Mutating a nanobody against a tetratricopeptide repeat protein

The target, a tetratricopeptide repeat protein from Reichenbachiella sp. (possibly one domain of it): KGEYLQAIETFKSGPQSEMTPVYQAMCYLKTDQVNKAIEHLNEALGSSHLIVNQTAEWYLALAYLKENKVNKAQGLLKKITTEKQLYYKQALEILNKIS

The starting binder, a 120-residue nanobody: QVQLQESGGGLVQAGGSLRLSCAASGSISSIYIMGWYRQAPGKQRELVAHSLSDGVIYYADSVKGRFTISRDNAKNTVYLQMNSLKPEDTAVYYCNAVVPVSSTRRERYWGQGTQVTVSS

Backbone model:
């Protein structure tokens, strides 16, 4: 919690405002509103900041897994892993479990 | 710079079909996202559908089953096939592209918009 506040302060102010849909999606995932999460995550994919794009792709993969849409999740997870994105280690772990 | 040119809008009766096209031109090596937004009078612009370069597609709930997005990466062109049109689909439709411009940044580009009007 405090660590998240400090990480946010190291971001430039632009990335902070574009992260809002990701934070909303995380809340929707926690409350099992997966369709709402997917909607907000798709909005975040268009961010001008790579960190926001990669975070959104990661949570989008998790959202598809929560809906049992394994093929869509695998496509994103393979991309995250191949491109060595921010969450690539976690994506590889999941790919190993579902392969 | 990237320029987006929409075509295919117009007036159509409810239940009819239209196909929108949007071609991207300029200095482009790849395009991460191509898609369509729309804005009805007095409302906020909303995401209708988009396609990632790897083939992952999203549709808004209001258009699922009626609209189909497709993408030709060789031509940097995206299409929106709109079937079973309703008066509620009346809006200006904007092409949107998200393009990598460096290893850490993307740029978002918009077309000028094309009017779709669905009469009852």
């Amino acid at each position: 919690k405090g660590e998240y506040l400090q990480a946010i302060e190291t971001f430039k102010s632009g990335p902070q405002s574009e992260m809002t849909p990701v934070y909303q999606a995380m809340c929707y995932l926690k409350t099992d509103q997966v369709n709402k999460a997917i909607e907000h995550l798709n909005e975040a994919l268009g961010s001008s900041h790579l960190i926001v794009n990669q975070t959104a792709e990661w949570y989008l993969a998790l959202a598809y897994l929560k809906e049992n849409k394994v093929n869509k999740a695998q496509g994103l997870l393979k991309k995250i892993t191949t491109e060595k994105q921010l969450y690539y280690k976690q994506a590889l772990e999941i790919l190993n479990k579902i392969s | 710079q990237v320029q987006l040119q929409e075509s295919g809008g117009g007036l159509v009766q409810a239940g009819g079909s239209l196909r929108l096209s949007c071609a991207a031109s300029g200095s482009i090596s790849s395009i991460y996202i191509m898609g369509w937004y729309r804005q009805a009078p007095g409302k906020q612009r909303e995401l209708v559908a988009h396609s990632l370069s790897d083939g992952v597609i999203y549709y808004a709930d209001s258009v699922k089953g009626r609209f189909t997005i497709s993408r030709d990466n060789a031509k940097n062109t995206v299409y929106l096939q709109m079937n079973s049109l309703k008066p509620e689909d009346t809006a200006v439709y904007y092409c949107n592209a998200v393009v990598p411009v460096s290893s850490t940044r993307r740029e978002r580009y918009w077309g000028q918009g094309t009017q779709v009007t669905v009469s009852s």

The site centres on a target loop, Leu45 to His49, and the surrounding helices, which present Ile38, Glu39, Asn42, Leu50, Glu57 and Leu76. At the start, the binder's CDR1 meets Leu45 and Glu57, its CDR2 reaches Ile38, Glu39, Asn42, Leu45 and Leu76, and its CDR3 runs beside Gly46, Ser48 and Leu50. Residues are numbered sequentially along each chain, without an antibody numbering scheme.

All structures and outcomes here are computed, and only experiments could confirm them. Each round mutates the parent sequence, meaning the best design so far, and is judged against it.

Round 1. Problem: L52I changes a CDR2 leucine resting on target Leu45, and T104I changes a CDR3 threonine whose backbone hydrogen-bonds to that of target Leu50. Is the variant predicted to be better, worse or tied? Solution: Better, and it becomes the parent sequence. Both contacts persist. Binder Asp54, Ile57 and Asp61 gain contacts with target Lys79, Lys72 and Asn35 respectively, while binder Val98 leaves Gly46. The binder may have settled differently, but neither mutation can be credited alone.

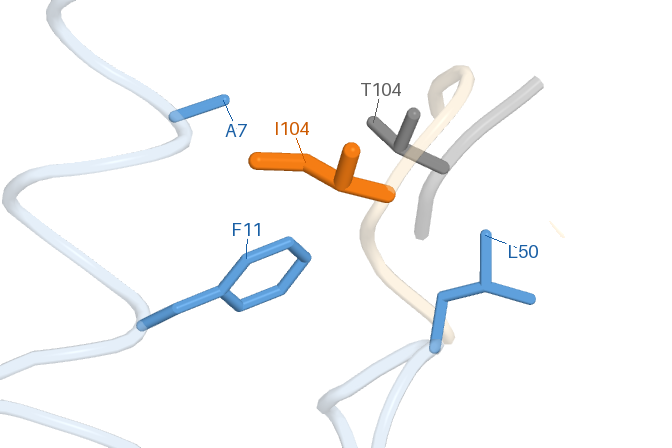
T104I near target Ala7, Phe11 and Leu50, with the old side chain gray, the new one orange and target residues blue. Throughout, dashed lines are the polar contacts of just the one model drawn; the description keeps to bonds found in a majority of the models.

Round 2. Problem: Binder Tyr58, in CDR2, lies against target Ile38 and Asn42. Is Y58R likely to make the binder stickier? Solution: No, likely far less sticky. No reliable binding arrangement emerges. A flexible, charged arginine probably cannot replace the broad ring on this helix surface.

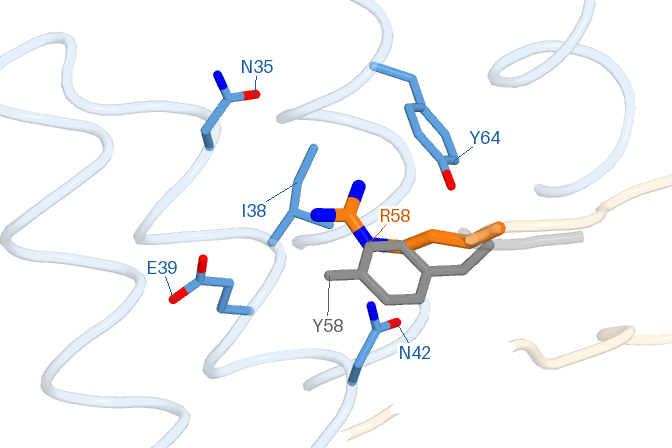
Y58R near target Ile38, Glu39, Asn42 and Tyr64.

Round 3. Problem: Binder His50, in CDR2, touches and hydrogen-bonds to target Asn42, while Ile104 pairs backbones with target Leu50. How do H50N and I104L together rate for predicted binding? Solution: Very harmful, most likely. The complex cannot be modelled with confidence, and this round alone cannot say which mutation is responsible.

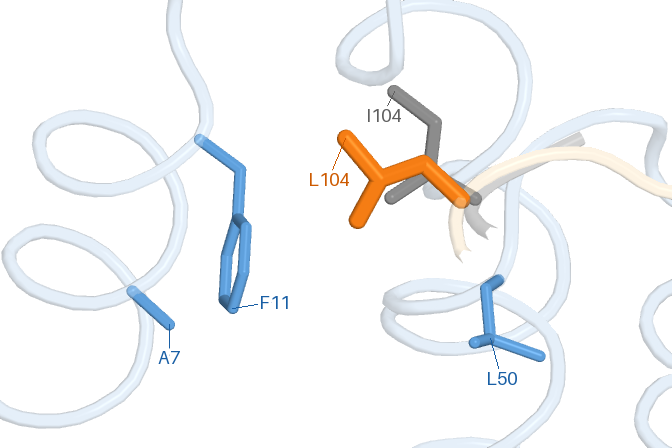
I104L near target Ala7, Phe11 and Leu50.

Round 4. Problem: Would H50N alone, replacing the histidine bonded to target Asn42, hurt binding? Solution: Yes, it is predicted to hurt badly, again leaving no dependable pose. This mutation suffices to explain round 3. Asparagine can form hydrogen bonds too, but may lack the reach and ring surface that histidine offers Asn42.

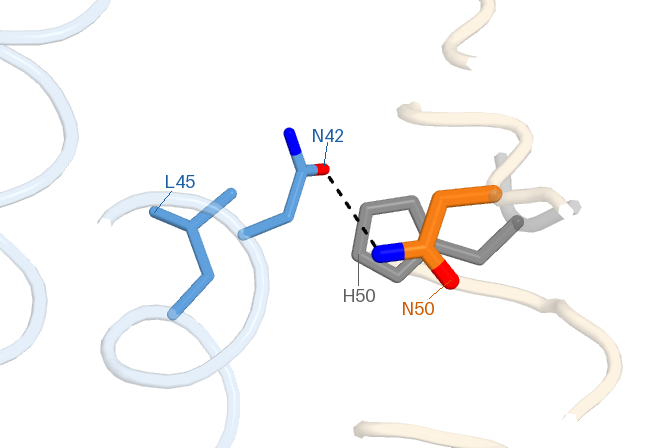
H50N near target Asn42 and Leu45.

Round 5. Problem: Binder Tyr32, in CDR1, touches target Asn53 and Glu57 and hydrogen-bonds to the latter. Y32R is combined with I104L, at the backbone link to target Leu50. Is the prediction better, worse or a tie? Solution: Far worse, with the binder's placement uncertain. Losing the tyrosine's bond is a plausible cause, though I104L may contribute.

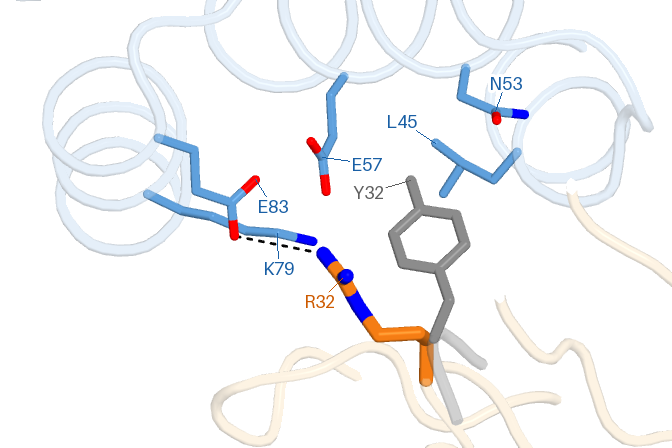
Y32R near target Asn53, Glu57, Lys79 and Glu83.

Round 6. Problem: Y32F removes the hydroxyl from the tyrosine bonded to target Glu57. R106L replaces a CDR3 arginine that touches target Ser48, pairs backbones with it and hydrogen-bonds to Asn53. Is the binder likely to be stickier? Solution: No, likely much less sticky, and no credible complex appears. Both mutations remove polar groups, so the losses may compound.

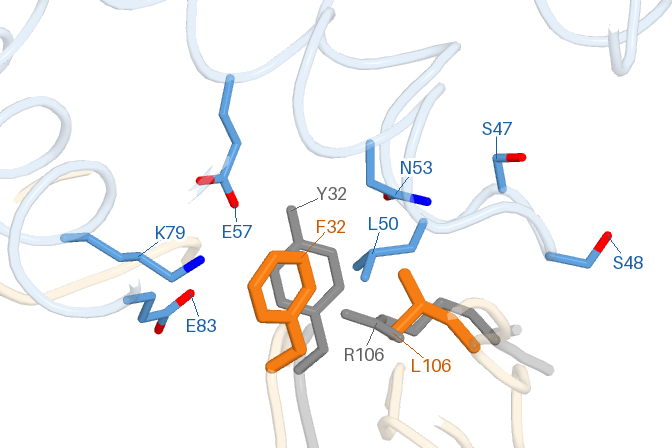
R106L and Y32F near target Ser48, Leu50, Asn53 and Glu57.

Round 7. Problem: How does Y32R rate alone, replacing the ring beside target Asn53 and Glu57? Solution: Harmful, most likely. Arg32 forms a salt bridge with target Glu83, but lacks the Glu57 bond and sits near the like-charged Lys79. Binder Asp54 and Asp61 lose their contacts, and Arg106 shifts its packing from Ser48 to Asn53. The salt bridge apparently cannot repay these costs. The milder decline than in round 5 suggests that I104L added harm there.

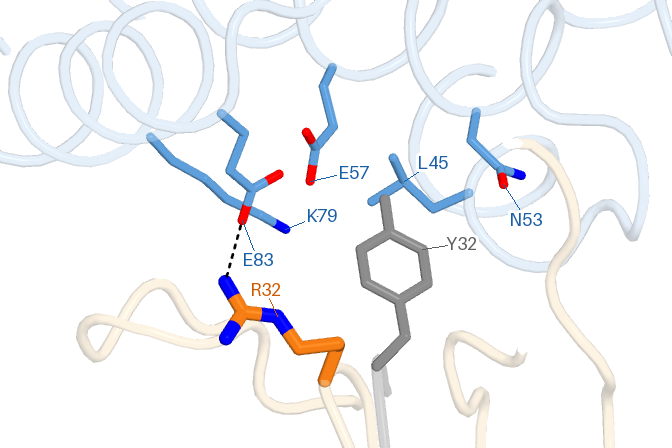
Y32R among target Leu45, Glu57, Lys79 and Glu83.

Round 8. Problem: Binder Arg108, in CDR3, rests against target Gly46. Would R108Y hurt binding? Solution: Yes, it is predicted to hurt severely, and the model finds no convincing fit. Glycine leaves the loop's backbone exposed, which may suit a slender hydrogen-bond donor better than a stiff ring. Arginine's charge may also suit the nearby target Glu18 and Glu43.

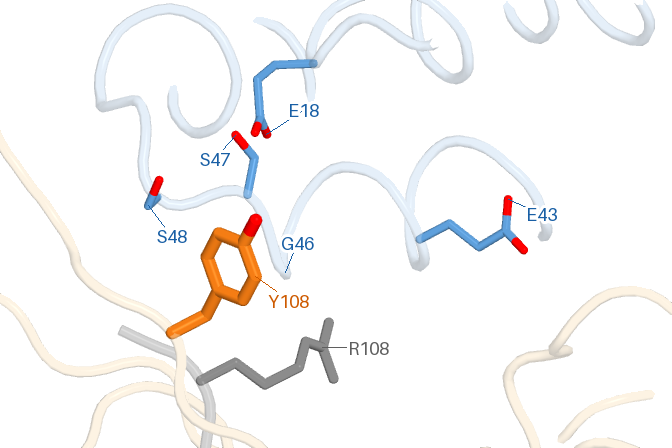
R108Y near target Glu18, Glu43, Gly46 and Ser48.

Round 9. Problem: Y32F alone changes the binder tyrosine that touches target Asn53 and bonds to Glu57. Is the prediction better, worse or a tie? Solution: Worse. Phe32 lies against target Leu45, Glu57 and Lys79 but cannot make the hydrogen bond, and binder Arg106 no longer nestles against Ser48. Since the ring remains, the hydroxyl itself appears to matter.

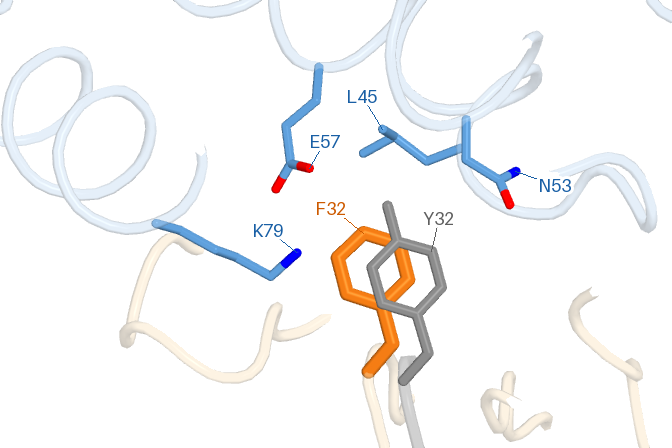
Y32F near target Leu45, Asn53, Glu57 and Lys79.

Round 10. Problem: Y32V changes the binder's partner for target Asn53 and Glu57, and Y58F changes its ring over Ile38 and Asn42. Is the pair likely to make it stickier? Solution: No, likely far less sticky, with no trustworthy pose. Valine lacks both ring and hydroxyl, which could explain the result, so the effect of Phe58 remains unknown.

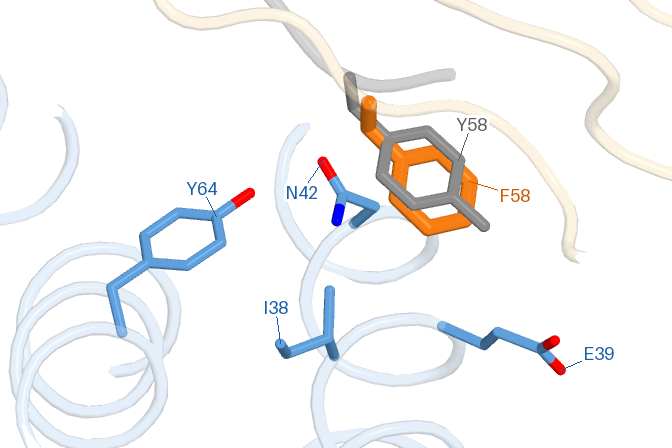
Y58F near target Ile38, Glu39, Asn42 and Tyr64.

Round 11. Problem: Binder Arg106 lies along target Ser48, pairs backbones with it and hydrogen-bonds to Asn53. How does R106Y rate? Solution: Beneficial, most likely, and it is carried forward. Tyr106 keeps the backbone bond and trades the Asn53 bond for contact with Leu50, whose nonpolar side chain plausibly suits a ring. Binder Tyr32, Leu47 and Val98 also gain contact with target Lys79, Asn42 and Gly46 respectively.

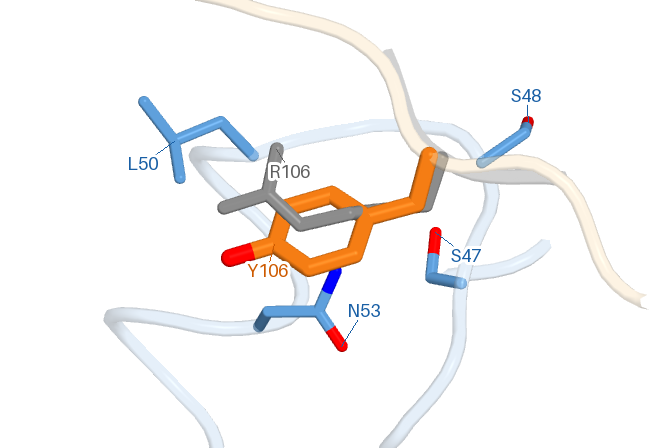
R106Y near target Ser47, Ser48, Leu50 and Asn53.

Round 12. Problem: Binder Tyr58 now covers target Ile38, Glu39 and Asn42. Would Y58D hurt binding? Solution: Yes, it is predicted to hurt greatly, and no arrangement is modelled reliably. Aspartate could repel Glu39, but positive arginine also fared badly, so the missing ring is the likelier common cause.

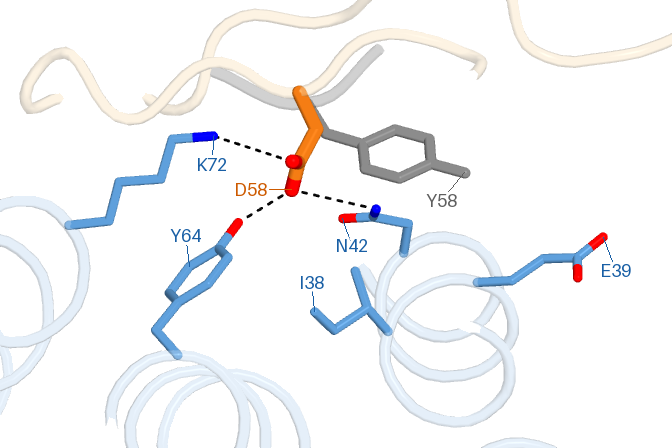
Y58D near target Ile38, Glu39, Asn42 and Lys72.

Round 13. Problem: In CDR3, Ile104 pairs backbones with target Leu50, and Arg105 grazes target Ser48 and His49. Are I104E and R105E together predicted to be better, worse or tied? Solution: Far worse, leaving the complex unresolved. Adjacent negative charges may unsettle this stretch of CDR3 and its backbone pairing, though their separate effects are unknown.

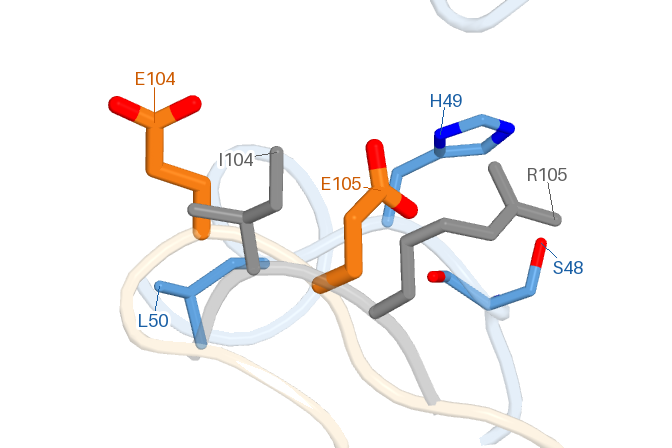
I104E and R105E near target Ser48, His49 and Leu50.

Round 14. Problem: Binder Tyr32 touches target Asn53, Glu57 and Lys79 and bonds to Glu57, while the backbone of Ile57, in CDR2, bonds to target Lys72. Are Y32K and I57R likely to make the binder stickier? Solution: No, likely much less sticky. Lys32 forms a salt bridge with Glu83 but approaches Lys79, and Arg57 only brushes Tyr64 and Lys72. Binder Val98 loses Gly46, and Arg108 loses a bond to the Leu45 backbone. Positive charges near target lysines may be costly at either position.

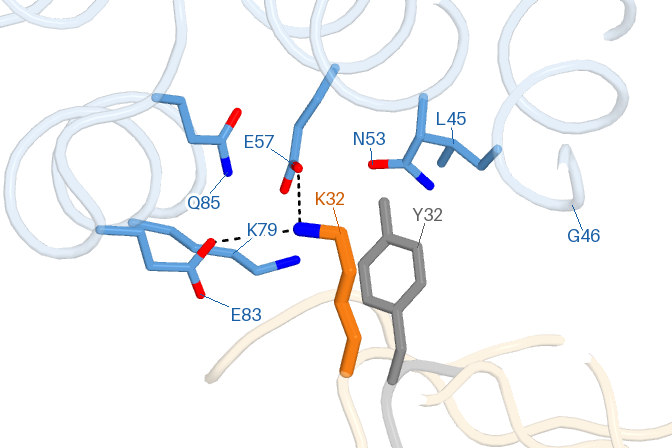
Y32K near target Asn53, Glu57, Lys79 and Glu83.

Round 15. Problem: Binder Ser103, in CDR3, only skims target Leu50. How does S103D rate? Solution: Neutral, most likely, so the parent sequence stays. Asp103 is just as peripheral, which probably explains why its charge is tolerated. Binder Ile52 picks up contact with target Lys79 without evident benefit.

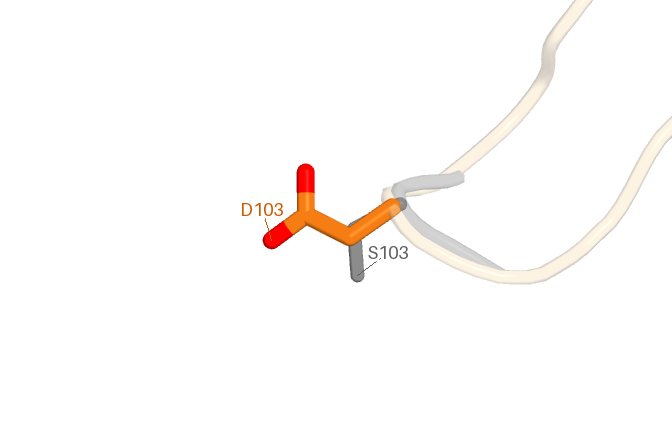
S103D, with no target residue close enough to be drawn.

Round 16. Problem: Binder Val98, in CDR3, sits against target Gly46. Would V98T hurt binding? Solution: No, it should actually help according to the prediction, and it joins the parent sequence. Thr98 keeps the Gly46 contact, while binder Tyr32 loses touch with Lys79. The contacts do not explain the gain, though a similarly shaped, more polar residue may suit exposed backbone.

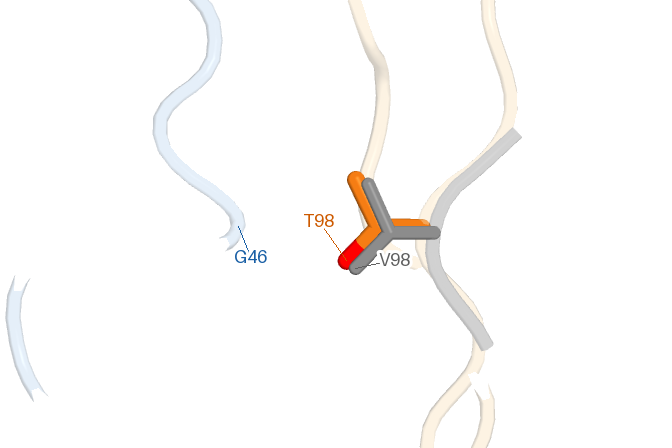
V98T beside target Gly46.

Round 17. Problem: V56I enlarges a CDR2 valine touching target Leu76. I104T restores threonine where isoleucine both touches target Leu50 and pairs backbones with it. Is the prediction better, worse or a tie? Solution: Better, and both mutations are kept. Ile56 reaches Gly75 as well as Leu76, and Thr104 retains only the backbone bond. Binder Arg105 gains contact with His49, while Ile57 loses its bond to Lys72. Fuller coverage of the helix may help, but neither mutation is isolated.

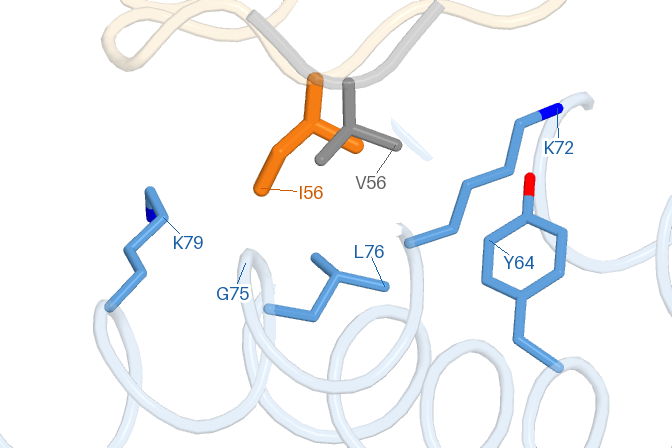
V56I near target Lys72, Gly75, Leu76 and Lys79.

Round 18. Problem: Binder Tyr58 covers target Ile38, Glu39 and Asn42, and Tyr106 lies along target Ser48, His49 and Leu50, pairing backbones with Ser48. Are Y58N and Y106R likely to make the binder stickier? Solution: No, likely far less sticky, with no believable pose. Y106R undoes a gain, but earlier designs docked with Arg106, so losing Tyr58 is probably the larger problem.

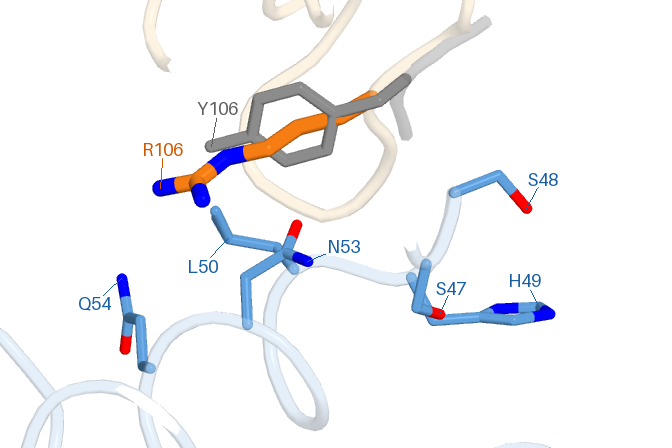
Y106R near target Ser48, His49, Leu50 and Asn53.

Round 19. Problem: Binder Ile56 touches target Gly75 and Leu76, and Ile57 lies at the fringe of target Tyr64 and Lys72. How do I56L and I57Y together rate? Solution: Neutral, most likely, and the parent sequence is retained. Leu56 keeps Leu76 but not Gly75, Tyr57 stays at the fringe, and binder Asp54 loses Lys79. This edge seems to tolerate some variation, unless the mutations offset each other.

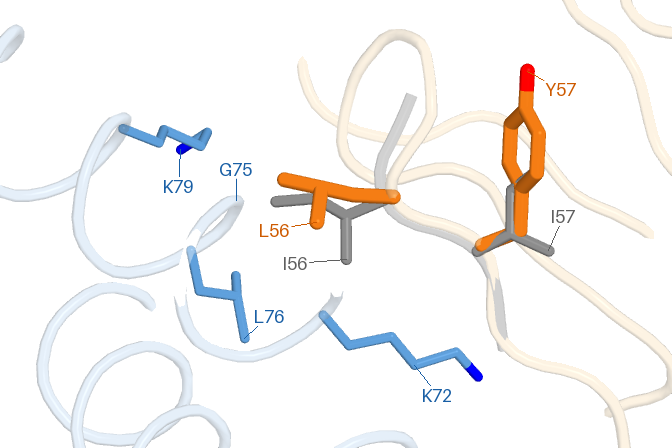
I56L and I57Y near target Lys72, Gly75, Leu76 and Lys79.

The best design is the one from round 17, carrying L52I, V56I, V98T and R106Y. Its interface is modelled with confidence, and it is predicted to bind far better than the starting nanobody.

Its sequence: QVQLQESGGGLVQAGGSLRLSCAASGSISSIYIMGWYRQAPGKQRELVAHSISDGIIYYADSVKGRFTISRDNAKNTVYLQMNSLKPEDTAVYYCNATVPVSSTRYERYWGQGTQVTVSS

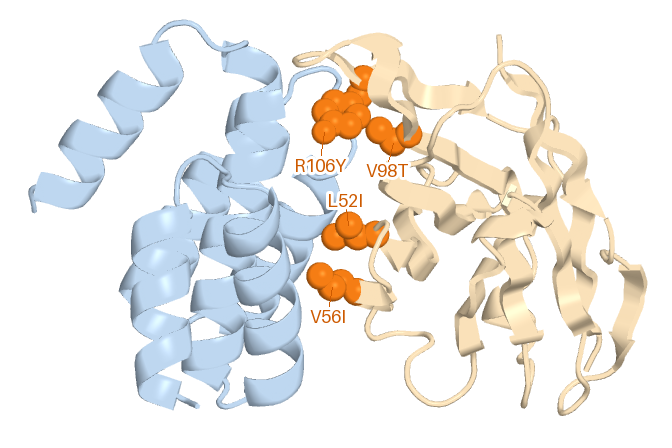
The final complex, with the target pale blue, the binder pale orange and side chains that differ from the start shown as orange spheres.

What does this target want from a binder? On its helices, the predictions favor Tyr32 offering a hydroxyl to target Glu57, His50 bonding to target Asn42, and Tyr58 laying a ring across target Ile38, Glu39 and Asn42. They also favor a branched nonpolar residue at binder position 56, against target Leu76.

Along the target's loop, they favor backbone pairing from binder positions 104 and 106 to Leu50 and Ser48, with tyrosine at 106 covering Ser48 to Leu50. Target Gly46 appears best served by a small, polar Thr98 and by Arg108, which bonds to the Leu45 and Gly46 backbone in the final model. Binder position 103, and perhaps 57, leaves more freedom.

The predictions argue against removing the hydroxyl at binder position 32 or putting a positive charge there near target Lys79, even for a salt bridge. They also disfavor asparagine at 50, charged replacements for Tyr58, tyrosine at 108, and paired glutamates at 104 and 105.